Client: The target is the FeMo cofactor biosynthesis protein NifB, or possibly one domain of it: MSFKVAIASSDGENVNQHFGKADHFLIFEIDDGNYKFLESRSIVPSCGGEETIDHTREQTMKLISDVKAVLVSNIGPQPIETLIANNIVPYMTSMNIDDALKELISLKKFKD

The starting design is a 73-residue minibinder: SLRELEERIVELFEREDISVLVRFHSREGRYRFYDRRSRDLVEVYFNPALGRVEFRGGAEAVERFRRLYEELQ

The predicted pose of the binder on its target:
């Protein structure tokens, strides 16, 4: 069985973007303890963010609605609750993508 | 073991309607959880050398997590 993970990364090497400020997510497929890159998904960034925070969050949720987990460098309580309500588990890390995905795969709830 | 403790804590907090937010420092014994009741975060540090668990975060969230952890003992 396979599932998808979204990663907030600006350099393709590290998990280094805040959930609310990411303008794209790298999508990986996890299958049988391995991972592969699928695609990059982009959102229209909010200019300054304040008046469009809810709109940006809605765009992000739609963009990654098919993933089981999202890896970010930081995230606040409101987006966490939104993700959980949509069956997406948020993880905060600053590791490189390879190490972060290997750590994620090692978690019991993602082993089948 | 630390892994066994992690599994027990996750199981307990899911029963209490708490989502587990795992910070990827599990080898260091540092975890961050989201307490849905207080809408706040709590950091849990497992210190195996001292045999103690330390909590940092919002007062209500810390108190709730501390009480739940004591039930595991």

Where does it sit?

Consultant: It covers the target's strand around Tyr91, the following loop, and helices carrying Glu81 and Glu103. All structures and binding effects here come from computation, not from experiment. Each variant is compared with the incumbent, the best design so far.

Client: What about F24Q+S26H? The binder's Phe24, on its first strand, packs against target Tyr91, Met95, Glu103 and Leu107, while loop residue Ser26 hydrogen-bonds to Glu103.

Consultant: Predicted affinity falls, and no reliable pose emerges. Polar glutamine probably suits that largely hydrophobic patch poorly, though losing the serine may also matter.

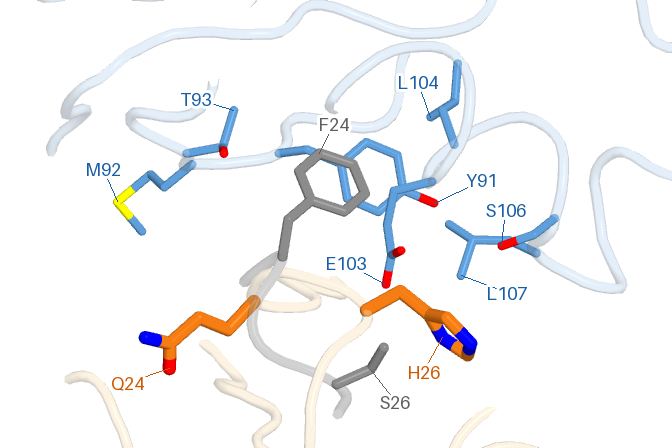
F24Q+S26H is overlaid on the earlier pose near target Tyr91, Glu103 and Leu107, with old side chains gray, new ones orange and target residues blue. These views use one predicted model apiece and draw its polar contacts as dashes; some don't hold up in repeat predictions, and the text doesn't count them.

Client: And E7F+Y34E? Glu7, in the binder's first helix, has no steady contact. Its second-strand Tyr34 lies against target Pro77, Ile80, Glu81 and Ile84, hydrogen-bonding to Glu81.

Consultant: The pair is computed to be highly unfavorable, with no dependable placement. Replacing a ring with an acid beside Glu81 could cost packing and add repulsion, but Phe7 may share the blame.

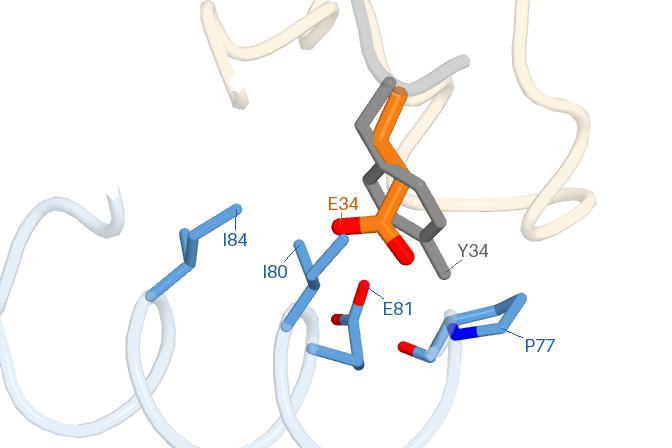
Y34E is overlaid on the earlier pose beside target Pro77, Ile80, Glu81 and Ile84.

Client: What does H25D do? The binder's first-strand His25 makes no lasting contact.

Consultant: It is predicted to be neutral. Asp25 grazes target Met95, while the binder's Phe24 stops packing there. The incumbent stays.

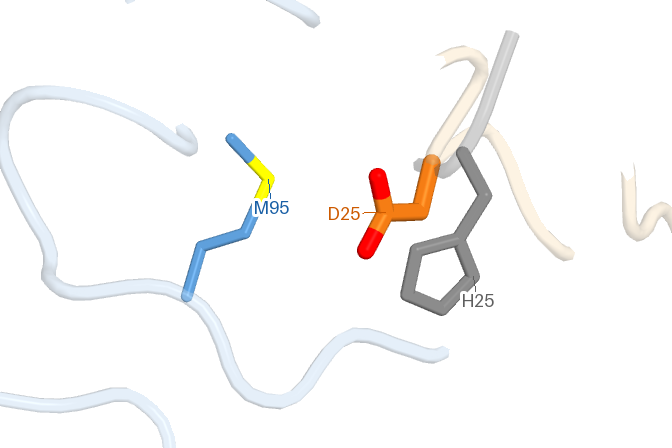
H25D is shown with target Met95.

Client: And L41M, where the binder's third strand just brushes target Met92?

Consultant: That is predicted to be harmless, but it is not kept. Methionine makes the same faint contact, so the two hydrophobic side chains seem interchangeable here.

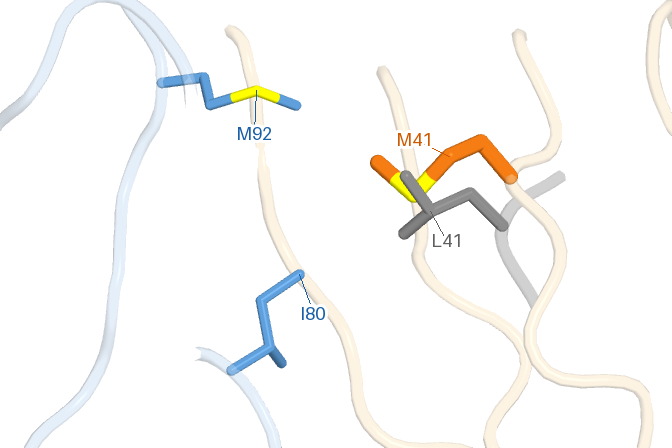
L41M is shown with target Ile80 and Met92.

Client: How about E7W+L21F? The binder's Glu7 has no steady partner, and its first-strand Leu21 rests on target Tyr91.

Consultant: This variant comes out behind in the prediction and lacks a trustworthy pose. Phenylalanine may be too bulky against Tyr91, although the tryptophan's effect cannot be separated.

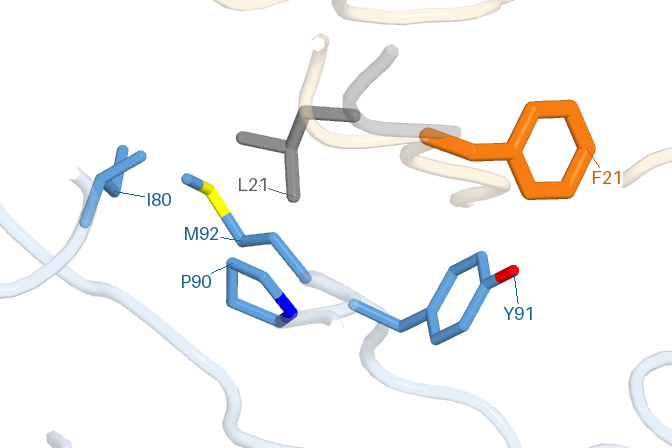
L21F is shown with target Pro90, Tyr91 and Met92.

Client: Take I18K+R39I+A49I. The binder's loop residues Ile18 and Ala49 make no regular contact, and its third-strand Arg39 skims target Pro77 and Glu81.

Consultant: Predicted affinity falls sharply, leaving no convincing pose. Such sparse contacts do not explain so large a loss.

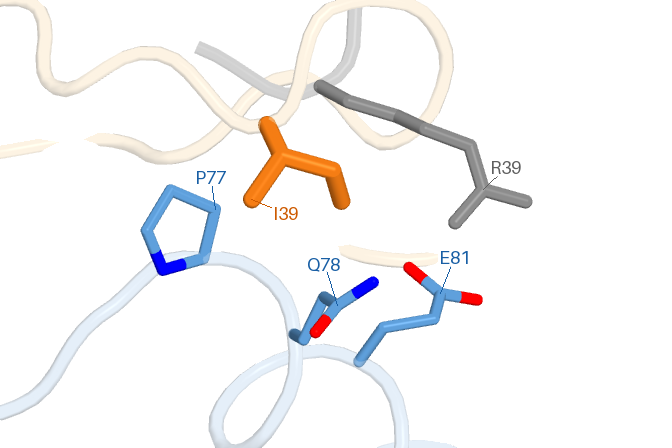
R39I is overlaid on the earlier pose near target Pro77, Gln78 and Glu81.

Client: What of V20S? The binder's first-strand Val20 only grazes target Val89.

Consultant: It is predicted to be deleterious, and the binder's placement becomes uncertain. Valine favors strands and is hydrophobic, so serine may weaken either the strand or its packing.

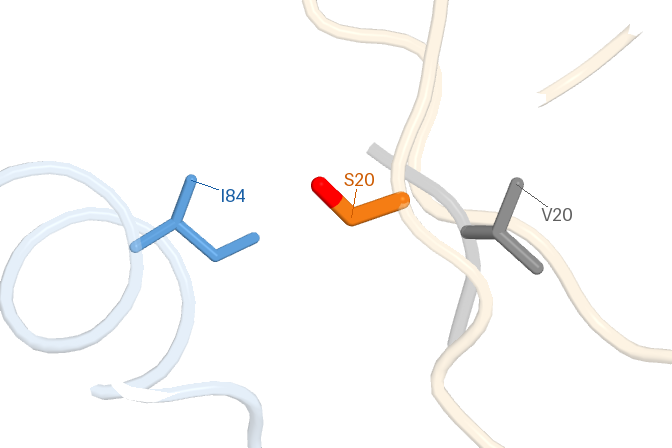
V20S is shown with target Ile84.

Client: And R23G? The binder's Arg23, on that same strand, lightly touches target Met92.

Consultant: Predicted affinity rises greatly, making this the incumbent. Gly23 only brushes target Tyr91 and Met92, but its neighbors gain. Binder Val22 packs on target Ile80, and the Phe24 backbone hydrogen-bonds to the Met92 backbone and to Thr93. Removing the long side chain probably lets the two strands close up and pair.

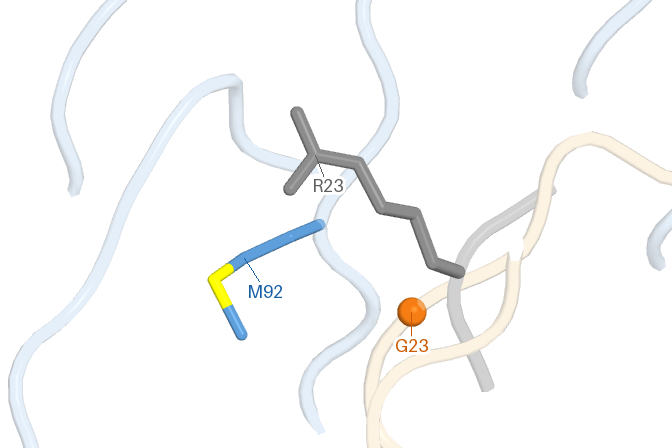
R23G is shown with target Met92.

Client: What about V20W+L21I+H25Y? In the new incumbent, Val20 packs on target Ile84, Leu21 on Tyr91 and Leu107, and His25 on Met95.

Consultant: The combination is predicted to be very harmful and yields no credible pose. Two larger rings and a shifted branch point may crowd a close-fitting strand, but no mutation can be singled out.

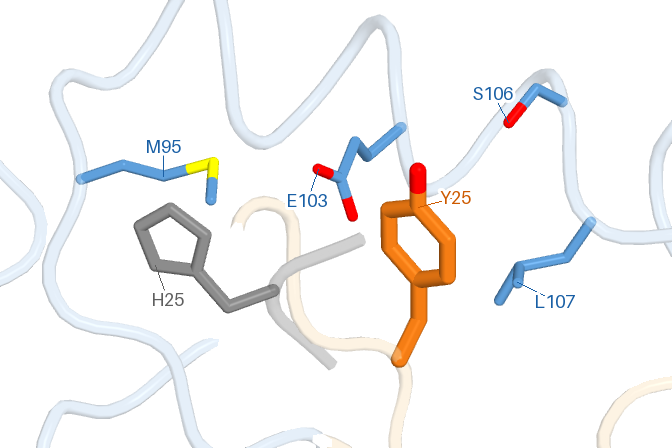
H25Y is overlaid on the earlier pose near target Met95, Glu103 and Leu107.

Client: And E11L+R32E? The binder's first-helix Glu11 lies against target Lys108, and its second-strand Arg32 against Met92.

Consultant: It comes out far behind in the prediction. The pose shifts, Leu11 has no steady contact, and Glu32 forms a salt bridge with target Lys109. Binder Val22 loses Met92, and Phe24 loses Leu104 and Leu107. The new ion pair apparently cannot repay that lost packing.

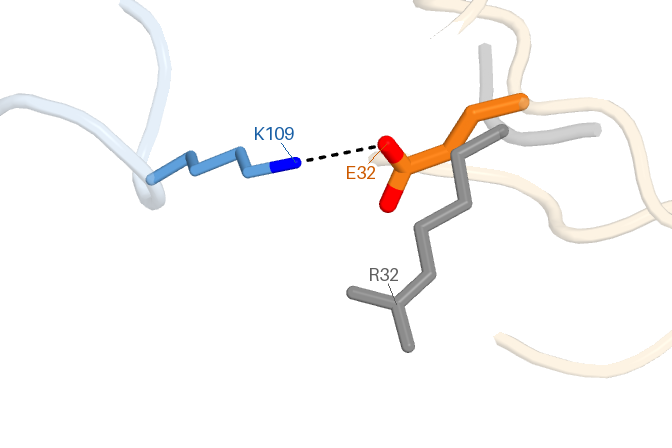
R32E is shown near target Lys109, with the old binder overlaid on the new pose.

Client: What happens with L21A, given that the binder's Leu21 contacts target Tyr91 and Leu107?

Consultant: Predicted affinity falls steeply. Ala21 merely skims target Val89, Pro90 and Tyr91. Binder Arg3 gains a salt bridge to Glu103, but Val22 loses Ile80, His25 loses Met95, and Phe24 loses its bond to Thr93. Leucine's hydrophobic reach seems to seat the whole strand.

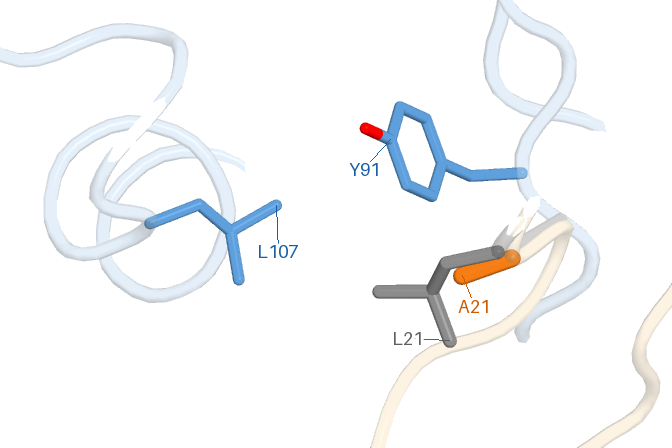
L21A is shown with target Tyr91 and Leu107.

Client: How does L2M+H25D fare? The binder's first-helix Leu2 has no stable contact, and its His25 rests on target Met95.

Consultant: It is predicted to be beneficial and becomes the incumbent. Met2 still has no partner, Asp25 lightly touches target Met95 and Glu103, and binder Val22 stops packing on Met92. The contacts leave the gain unexplained. H25D alone is computed to be neutral in the starting design, but that different background cannot settle which mutation helps.

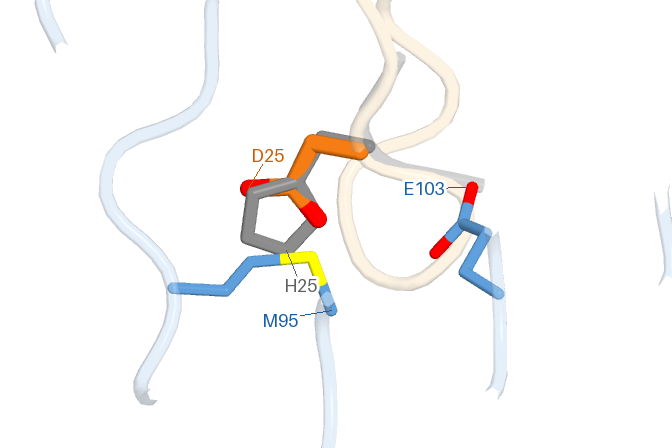
H25D is shown with target Met95 and Glu103.

Client: And I18E+L41M? The binder's Ile18 has no steady contact, while its Leu41 now packs on target Met92.

Consultant: That is computed to be unfavorable. Glu18 finds no partner, and Met41 retains Met92. Binder Val22 trades Ile80 for Met92, and Asp25 packs on Met95 but nears the like-charged Glu103. Phe24 loses both backbone hydrogen bonds, so looser strand pairing may be the cost, whichever mutation causes it.

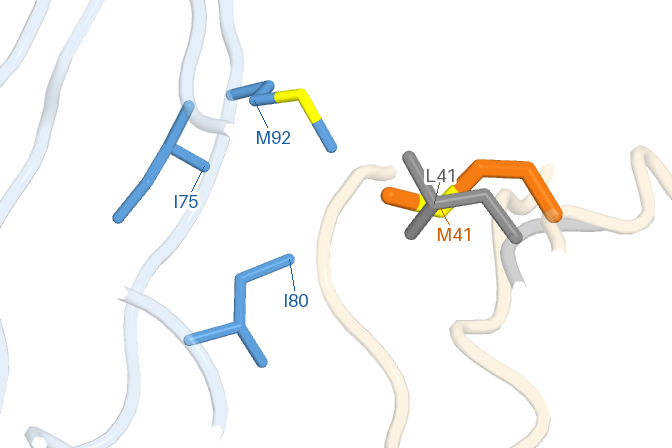
L41M is shown with target Ile75, Ile80 and Met92.

Client: Consider V22R+G23I+Y34N. The binder's Val22 packs on target Ile80 and Pro90 and pairs with the Met92 backbone. Gly23 brushes Tyr91 and Met92, and Tyr34 covers Pro77, Ile80 and Glu81, hydrogen-bonding to the last.

Consultant: These are predicted to be severely deleterious together, with no reliable pose. Charge in a hydrophobic spot, bulk between the strands and a missing ring could each contribute.

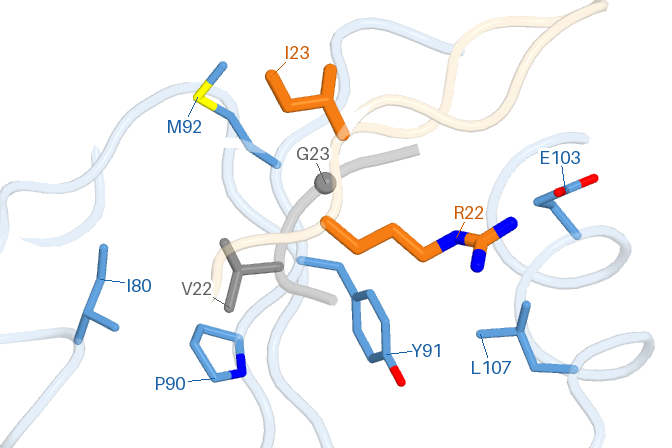
V22R+G23I is shown with target Ile80, Pro90, Tyr91 and Met92.

Client: What about I9L+D17L+E43D? These sit in the binder's first helix, a loop and its third strand, none in steady contact with the target.

Consultant: Predicted affinity rises, and all three are carried forward. The new residues make no steady contact either. Binder Arg3 gains a salt bridge to target Glu103 and a hydrogen bond to Ser106, and Val22 regains Met92. Meanwhile Val22 loses Ile80, Phe24 loses Leu107, and the Ser26 backbone lets go of Glu103. The benefit may come indirectly, through how the binder settles.

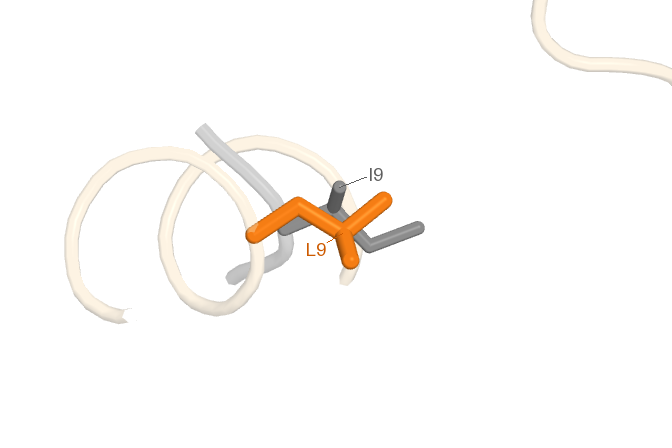
I9L is shown with no target residue close enough to draw.

Client: And G23R+S26A? The binder's Gly23 grazes target Tyr91 and Met92, and its Ser26 grazes Met95 and Glu103.

Consultant: The prediction puts it far behind. Arg23 packs on Met92, while Ala26 has no steady contact. Binder Phe24 regains Leu107, and Tyr34 and Arg36 reach Ile84, but Arg3 loses both partners and Val22 loses Pro90. Given the result for R23G alone, arginine's bulk is the likelier culprit.

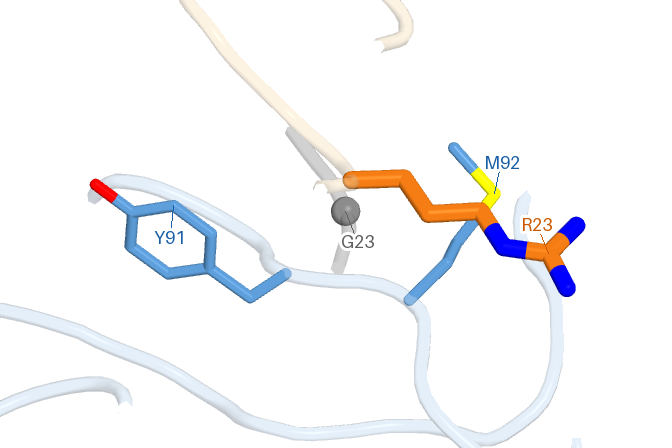
G23R is shown with target Tyr91 and Met92.

Client: How about L21T+F24I+R39F? The binder's Leu21 packs on target Tyr91 and Leu107. Its Phe24 contacts Tyr91, Thr93, Met95, Ala100, Glu103 and Leu104, with backbone bonds to Met92 and Thr93. Arg39 skims Pro77 and Glu81.

Consultant: This is computed to be strongly unfavorable. Thr21 only brushes target Val89, Pro90 and Lys109, Ile24 packs on just Leu107, and Phe39 remains peripheral. Binder Ser26 bonds to Glu103, and Tyr34 and Arg36 reach Ile84, but Arg27 loses its hydrogen bond to Ser94. The smaller side chains at 21 and 24 probably underfill the hydrophobic patch.

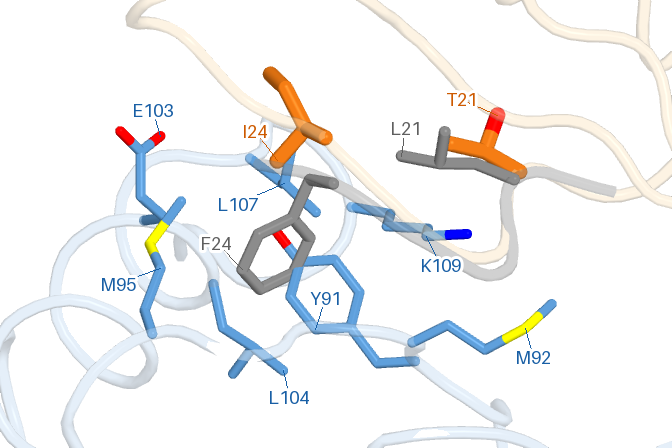
L21T+F24I is shown with target Tyr91, Met95, Leu104 and Leu107.

Client: And R39Y, replacing the binder arginine that grazes target Pro77 and Glu81?

Consultant: Predicted affinity is essentially unchanged, so the incumbent stays. Tyrosine touches the same pair just as lightly, suggesting that the charge matters little there.

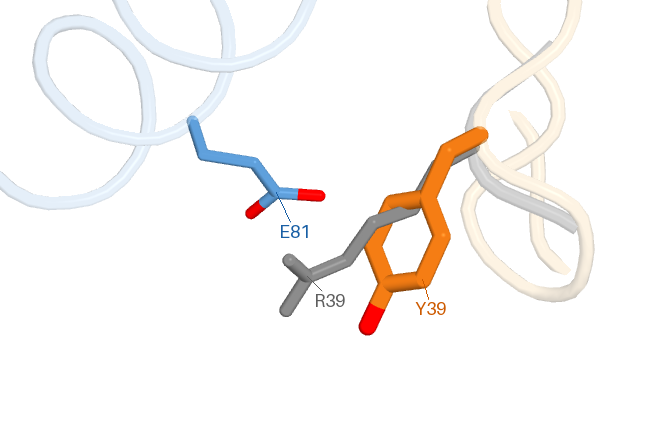
R39Y is shown with target Glu81.

Client: Which design is best overall?

Consultant: The one carrying L2M+I9L+D17L+R23G+H25D+E43D, which comes out far ahead of the start in the prediction, with a confidently modelled interface: SMRELEERLVELFERELISVLVGFDSREGRYRFYDRRSRDLVDVYFNPALGRVEFRGGAEAVERFRRLYEELQ

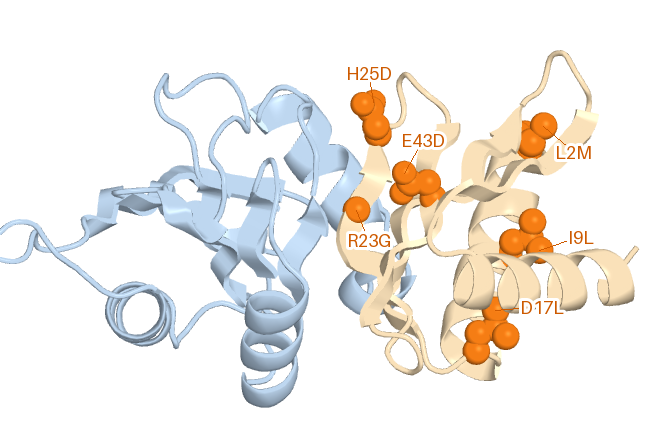
The final complex shows the target in pale blue and the binder in pale orange, with side chains that differ from the start as orange spheres.

Client: So what does this target want from a binder?

Consultant: The predictions favor a strand that pairs with the target's Met92 backbone through binder positions 22 and 24, with glycine between them. They favor hydrophobic side chains along it: Val20 against target Ile84, Leu21 against Tyr91 and Leu107, Val22 against Pro90 and Met92, and the Phe24 ring among Tyr91, Met95, Ala100 and Leu104. Binder Tyr34 covers the target helix at Pro77, Ile80 and Glu81, while Arg32 and Leu41 pack on Met92. Evidence for positions 22, 24, 32 and 34 rests on contacts and combined mutations.

Around that core, the model pairs opposite charges: binder Arg3 with target Glu103, Arg36 with Glu81, Glu11 with Lys108, and Glu14 with Lys109. Position 39 tolerates tyrosine, and 25 accepts aspartate. The predictions argue against a long side chain at 23, serine at 20, shrinking Leu21, and giving up core packing or backbone pairing for an extra salt bridge.